The target is ferrous iron transport protein A from Agrococcus, possibly a single domain of it: MAIMSSTQRGTAPRAAHVATRRVRDDLWRVVSASGLALGYIARVEGPGGPAFESRRLLPGGTTLLPIGRGWSLDDALACFTGP

The starting binder is a nanobody of 126 residues: QVQLQESGGGLVQAGGSLTLSCAVSGLTSSNPPMGWFRQAPGKEREFVAAIAWSRDSTYYTDSVKGRFTISRDNAKNTVFLQMNSLKPEDTAVYYCAAGRRKTRYVYLSEEQYAYWGQGTQVTVSS

Structure prediction before any mutation:
Amino acid sequence: MAIMSSTQRGTAPRAAHVATRRVRDDLWRVVSASGLALGYIARVEGPGGPAFESRRLLPGGTTLLPIGRGWSLDDALACFTGP
Amino acid sequence: QVQLQESGGGLVQAGGSLTLSCAVSGLTSSNPPMGWFRQAPGKEREFVAAIAWSRDSTYYTDSVKGRFTISRDNAKNTVFLQMNSLKPEDTAVYYCAAGRRKTRYVYLSEEQYAYWGQGTQVTVSS
């Protein structure tokens, strides 16, 4: 039964077993290996071009906390796997 | 083992400038992300500015954009906060903070920073 592997199309897994799924042009949902929603990454405009802000989903499931900012999607994704 | 030491605080007139420094020692990894936070009397500590090493990338809270500049001298393991056009609302104890390891991103929340300085007072008089 290998049907589950196709649900990750459009994103590449990262070494820390988190992945992104694009939900809008400027927004990605971050999920764990088990499919748990961890938060979101938003593309924002900045002085040096686009940047990516990582937002952690707090307990209760309705509040997002900005936790980091990277200058690539991969850098922003790393905010969910470290420190 | 890891120690952060702020300096450069003091009393300054509104419209004036100050440069804060943060000397970092004891790190096992070079050039972690660094940040400045501040705490005014009776308020929670708030994010001011952050800098990542690998991209030389910076981020500022809205109230300081265009007035404050964060920079780093990696050879001396020192981070600076240049504060221009100071306002009475900038009066606070300023804290330097460091992450555990080198990253190409910055942290926006206090919980992401592992190491903290003792703070330096900045007082802006009208």

The site spans target strand residues A51 to R56 and L65 to G70, the loop at W71, a helix bearing D75 to C79, and the end of the chain. At the start, the binder's CDR3 loop pairs its backbone with target I67 and R69, while CDR2 lies against R69 and W71. Numbering is sequential along each chain and follows no antibody scheme. Every structure and change in binding described here is computed, not measured. Each step makes one substitution in the parent sequence, the best design up to that point.

Binder Y59, in CDR2, rests against target R69. Would you expect Y59R to destabilise the complex?

Yes, the complex is likely destabilised. The variant has no reliable modelled position, but a positive charge beside target R69 plausibly replaces useful packing with repulsion.

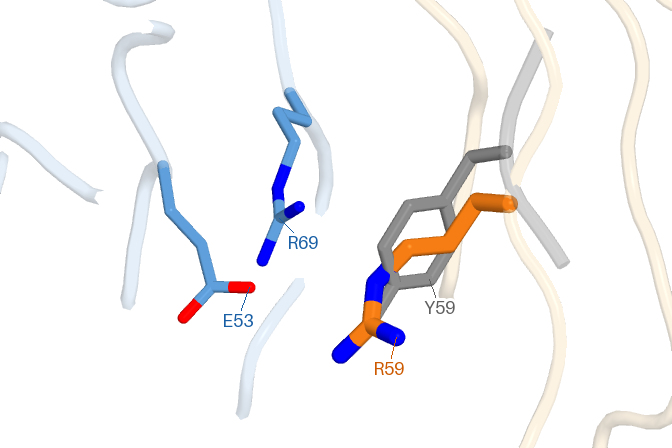
Y59R is shown with target E53 and R69, with the old side chain gray, the new one orange and target residues blue. Dashes in these pictures mark polar contacts in a single prediction; the description keeps to bonds found in a majority of the models.

Binder L108, in CDR3, touches target E53, P66, I67 and G68, and shares a backbone hydrogen bond with I67. Does L108D reduce binding?

Yes, predicted binding falls sharply. No dependable bound structure emerges. Aspartate probably fits poorly because it removes nonpolar surface and brings a negative charge near target E53.

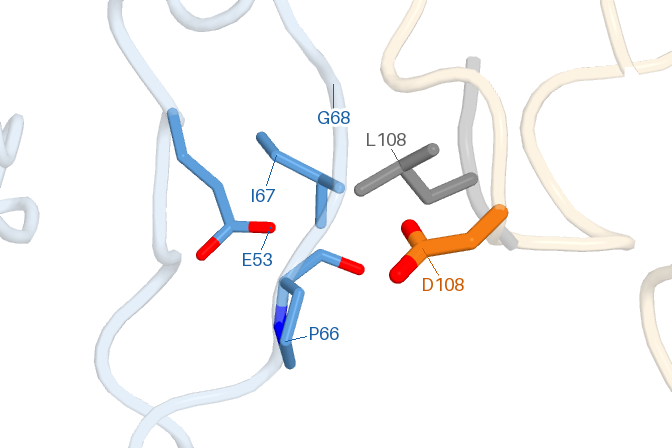
L108D is overlaid on the parent's pose, with target E53, P66, I67 and G68.

Binder R101, in CDR3, only grazes target G82 and P83. Does R101N damage binding?

It doesn't; predicted binding is about the same, and the parent sequence stays. Asparagine makes no lasting contact, which suggests that arginine contributes little in this design.

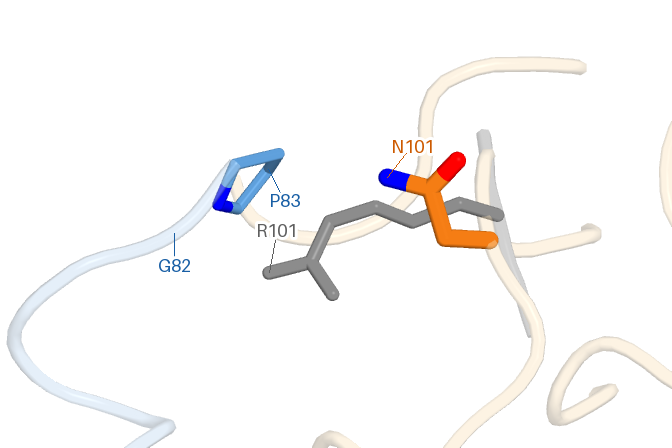
R101N is shown with target G82 and P83.

Binder L108 lies along target P66 to G68 and touches E53. Would you expect L108R to destabilise the complex?

Yes, the complex is likely destabilised. Arginine could in principle pair with target E53, but no trustworthy arrangement is found. With aspartate also losing, the position seems to disfavor either charge.

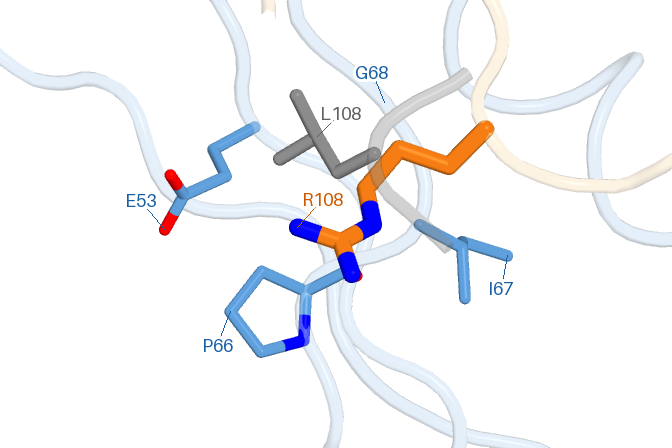
L108R is shown with target E53, P66, I67 and G68.

Binder R55, in CDR2, has no persistent contact with the target. Does R55G reduce binding?

Yes, it is predicted to reduce it. The variant's placement is uncertain, and contacts do not explain the loss. Glycine may make the loop too flexible.

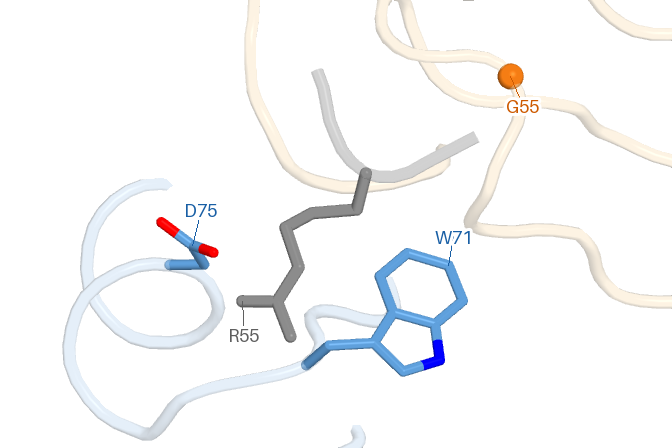
R55G is overlaid on the parent's pose, with target W71 and D75.

Binder S109, in CDR3, lightly brushes target P66 and I67. Does S109A damage binding?

It doesn't; predicted binding improves, and S109A enters the parent sequence. Alanine settles against target I67, whose nonpolar side chain probably suits a methyl group better than a hydroxyl.

Changes elsewhere may also contribute. Binder T103 gains a hydrogen bond to target D75, and binder Y105 gains hydrogen bonds to the backbone of target F52 and S54 while leaving A78. Binder S57 loses its packing against target W71, and binder R104 loses its salt bridge to target D75.

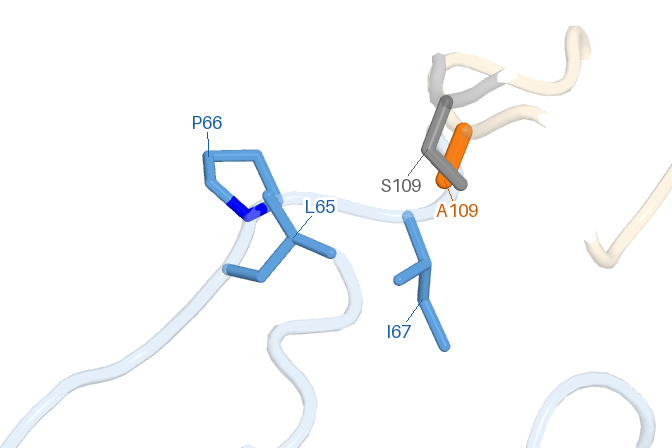
S109A is shown with target L65, P66 and I67.

In the new parent sequence, binder L108 touches target P66, I67 and G68 and keeps its backbone bond to I67. Would you expect L108V to destabilise the complex?

Yes, the complex is likely destabilised severely. The binder cannot be placed with confidence. Valine is nonpolar but shorter and branched next to the backbone, so it may fail to reach the surface that leucine covers.

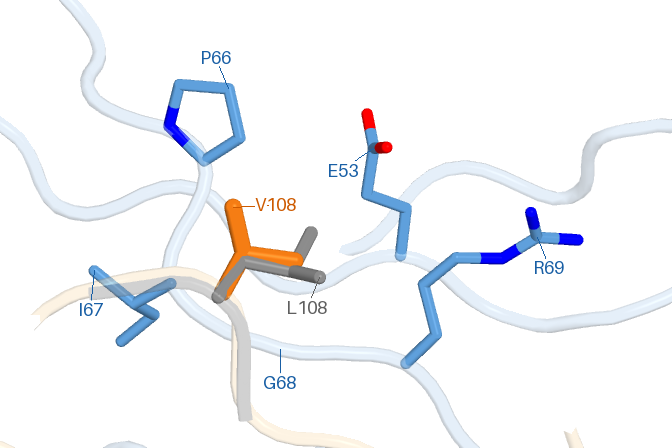
L108V is shown with target E53 and P66 to R69.

Binder A109 sits against target I67. Does A109Y reduce binding?

Yes, predicted binding drops steeply. There is no reliable structure to inspect, but a large ring probably cannot fit where a methyl group does, and may disrupt the neighbouring backbone pairing.

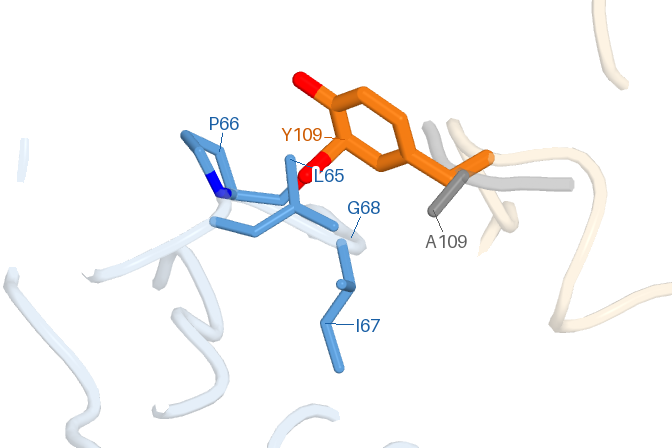
A109Y is shown with target L65 to G68.

Binder L108 covers the target strand from P66 to G68. Does L108W damage binding?

It does; predicted binding suffers greatly. The model settles on no clear complex. Tryptophan's rigid double ring is probably too bulky for a spot where the two backbones meet.

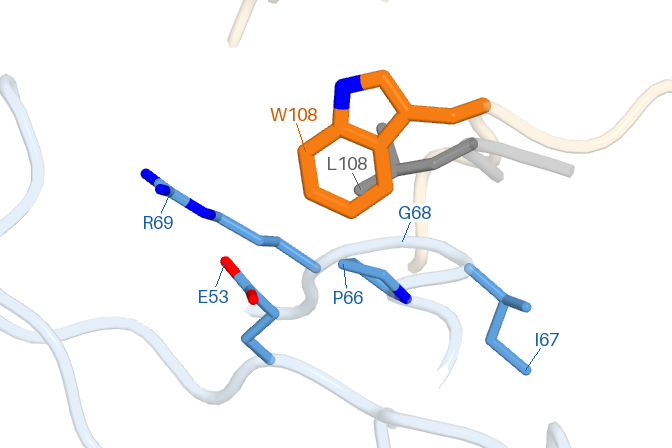
L108W is shown with target E53 and P66 to R69.

Would you expect L108F, replacing the same leucine against target P66, I67 and G68, to destabilise the complex?

Yes, the complex is likely destabilised. Phenylalanine keeps those contacts and the backbone bond and also reaches target R69, while binder Q112 gains a hydrogen bond to the backbone of target C79. However, binder R101 and T103 lose their hydrogen bonds to target G82 and D75, and binder Y105 stops packing against target S54. The ring seems to fit at the expense of the rest of the loop.

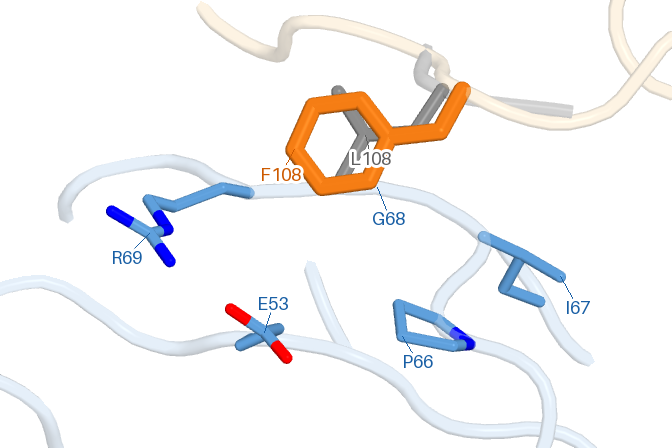
L108F is shown with target E53 and P66 to R69.

Binder R101 now hydrogen-bonds to the backbone of target G82 and leans on P83. Does R101Q reduce binding?

Yes, it is expected to reduce it. Glutamine holds no steady contact. The hydrogen bonds that binder T103 and Y105 gained with S109A disappear, while packing against target W71, D75 and A78 is gained. Arginine probably matters more once it engages the end of the target chain, which would explain why asparagine is tolerated in the starting design.

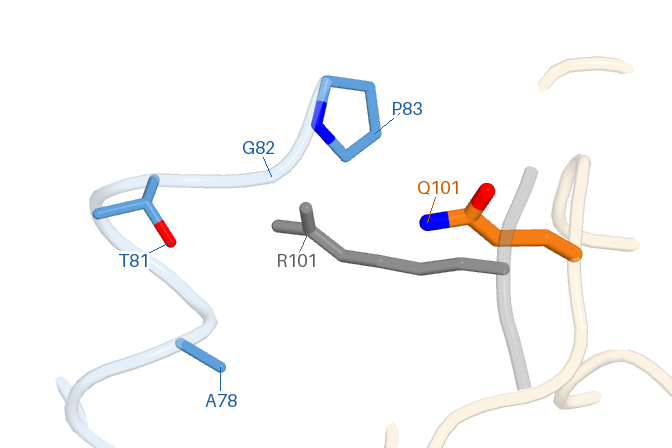
R101Q is shown with target A78, T81, G82 and P83.

Binder Y105, in CDR3, lies among target S54, G68, R69, G70, D75, A76 and C79, with hydrogen bonds to F52 and S54. Does Y105I damage binding?

It doesn't; predicted binding is roughly stable, and the parent sequence keeps tyrosine. Isoleucine touches only target D75 and C79. Binder R104 regains its salt bridge to D75, while binder R101 and T103 lose hydrogen bonds and V106 loses packing against target R69. That so much contact can go at no clear cost suggests that tyrosine's hydrogen bonds bring little net benefit.

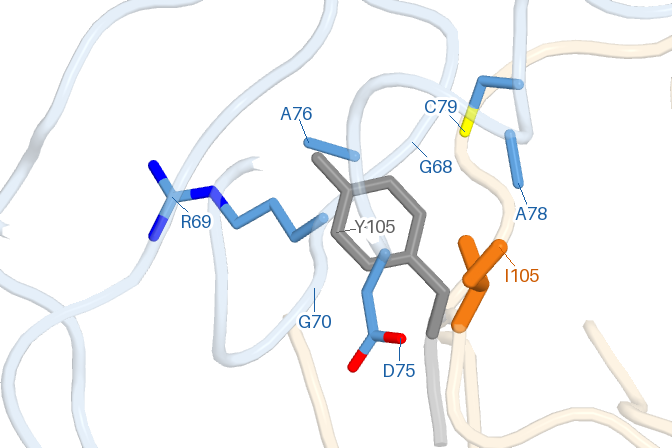
Y105I is shown with target G68 to G70, D75, A76, A78 and C79.

The methyl group of binder A109 meets target I67. Would you expect A109D to destabilise the complex?

Yes, the complex is likely destabilised. Aspartate still touches target I67, adds a backbone hydrogen bond to it and forms a salt bridge with target R56. Yet binder T103 and Y105 lose the hydrogen bonds that came with alanine, as packing against target W71 and A78 returns. The salt bridge may not repay this shift and the cost of stripping water from a charge.

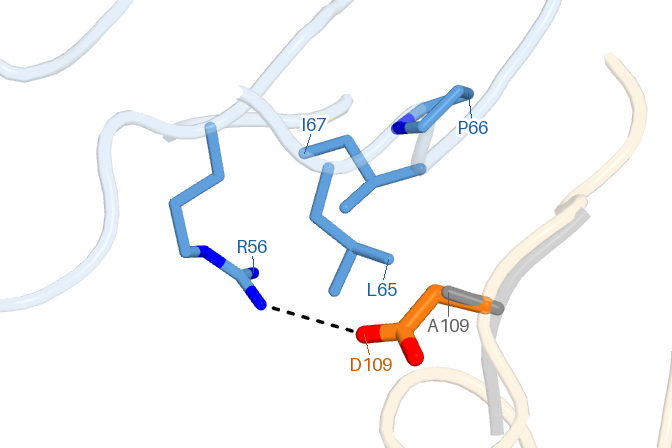
A109D is shown with target R56, L65, P66 and I67.

Binder L108 fits against target P66, I67 and G68. Does L108M reduce binding?

Yes, modelled binding weakens. Methionine preserves these contacts and the backbone bond, and the only loss is binder Q112's contact with target I67. The contacts explain little here, though a flexible, unbranched chain may fill the space less snugly than leucine.

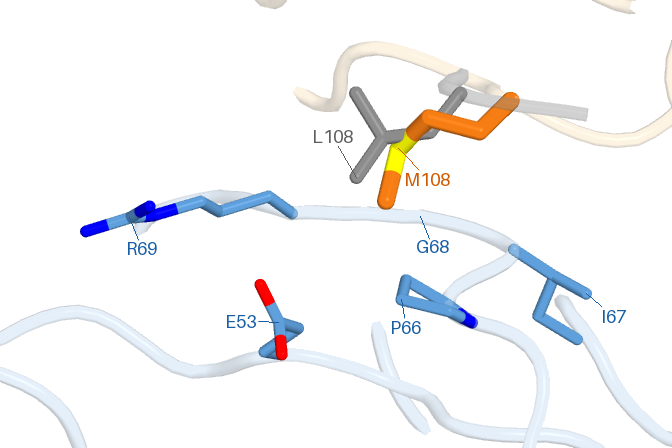
L108M is shown with target E53 and P66 to R69.

Binder Y105 sits between the target's strands and helix, hydrogen-bonded to F52 and S54. Does Y105F damage binding?

It doesn't; predicted binding improves, and Y105F joins S109A in the parent sequence. Phenylalanine nestles among target F52, G68, R69, G70, D75, A76 and C79. Tyrosine's hydrogen bonds go, as does the one from binder T103 to target D75. Phenylalanine probably fills the pocket better than isoleucine while avoiding the cost of burying a hydroxyl.

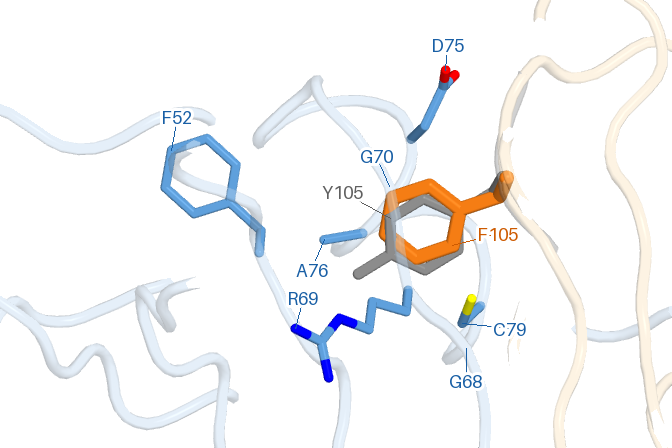
Y105F is shown with target F52, G68 to G70, D75, A76 and C79.

Binder S57, in CDR2, makes only glancing contact with target W71. Would you expect S57F to destabilise the complex?

No, the complex is likely stabilised, and S57F is carried forward. The ring spreads across target A51, R69, G70 and W71, and binder Y59 gains a hydrogen bond to R69. The benefit probably comes from covering surface that serine is too small to reach.

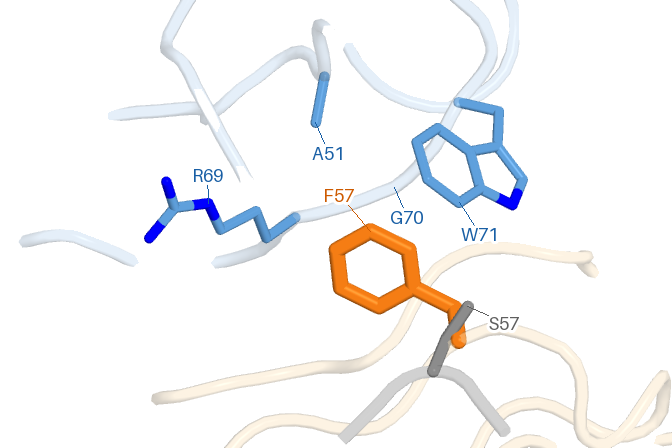
S57F is shown with target A51, R69, G70 and W71.

The neighbouring binder residue, D56, just skims target W71. Does D56V reduce binding?

Yes, it is predicted to reduce it. Valine makes no sustained contact and nothing else changes at the interface, so the cause is unclear. Aspartate may support the CDR2 turn or better suit an exposed position.

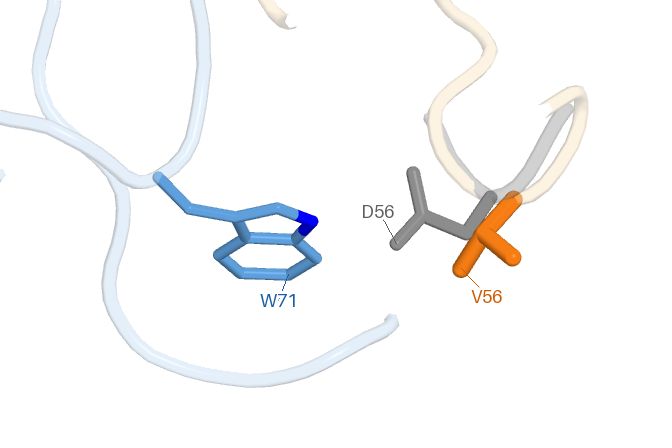
D56V is shown with target W71.

Binder F105 occupies the pocket lined by target F52, G68 to G70, D75, A76 and C79. With binder F57 present, does F105Y damage binding?

It does; predicted binding suffers greatly. Tyrosine touches only the target helix, at D75, A78 and C79, without recovering its earlier hydrogen bonds. Binder R104 gains contact with target D75, but binder R101 and Y107 lose their packing against target P83 and C79, respectively. The hydroxyl appears to keep the ring out of the pocket here, again suggesting that it is costly to bury.

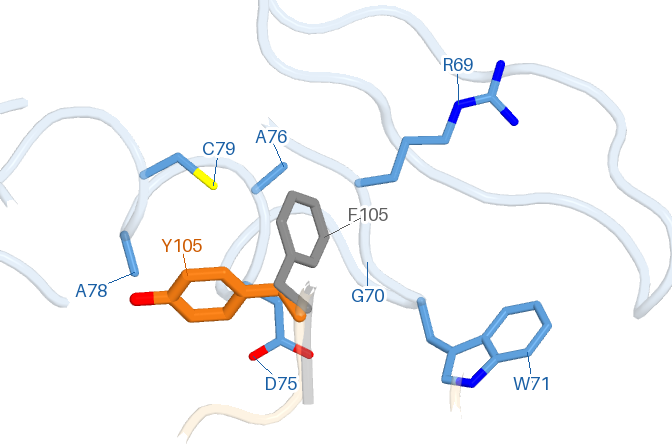
F105Y is shown with target R69 to W71, D75, A76, A78 and C79.

The best design is S57F+Y105F+S109A, which has a confidently modelled interface and is predicted to bind far better than the start: QVQLQESGGGLVQAGGSLTLSCAVSGLTSSNPPMGWFRQAPGKEREFVAAIAWSRDFTYYTDSVKGRFTISRDNAKNTVFLQMNSLKPEDTAVYYCAAGRRKTRFVYLAEEQYAYWGQGTQVTVSS

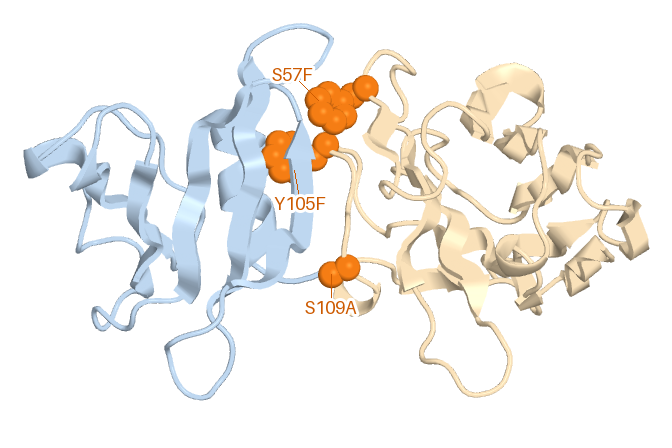
The whole final complex is shown with the target pale blue, the binder pale orange and the side chains of S57F+Y105F+S109A as orange spheres.

Against this target, the predictions favor a CDR3 that pairs its backbone with target R69 and I67 through binder V106 and L108, with closely fitted nonpolar side chains around it. They favor leucine at binder position 108 over every replacement tried, a small alanine at 109 against target I67, and phenylalanine at 105 between strands and helix. In CDR2, they favor phenylalanine at 57 beside target W71 and tyrosine at 59 against target R69. Polar contacts border this core: binder R101 bonds to the backbone of target A78 and G82, while binder E111 and Q112, both untested, engage target R56.

The predictions disfavor charge or a different shape at binder position 108, bulk or negative charge at 109, a hydroxyl on the ring at 105, arginine at 59 and glutamine at 101. They also favor keeping binder R55 and D56, although these hardly meet the target. An added hydrogen bond or salt bridge appears to be worth less here than a side chain of the size and shape that the surface accommodates.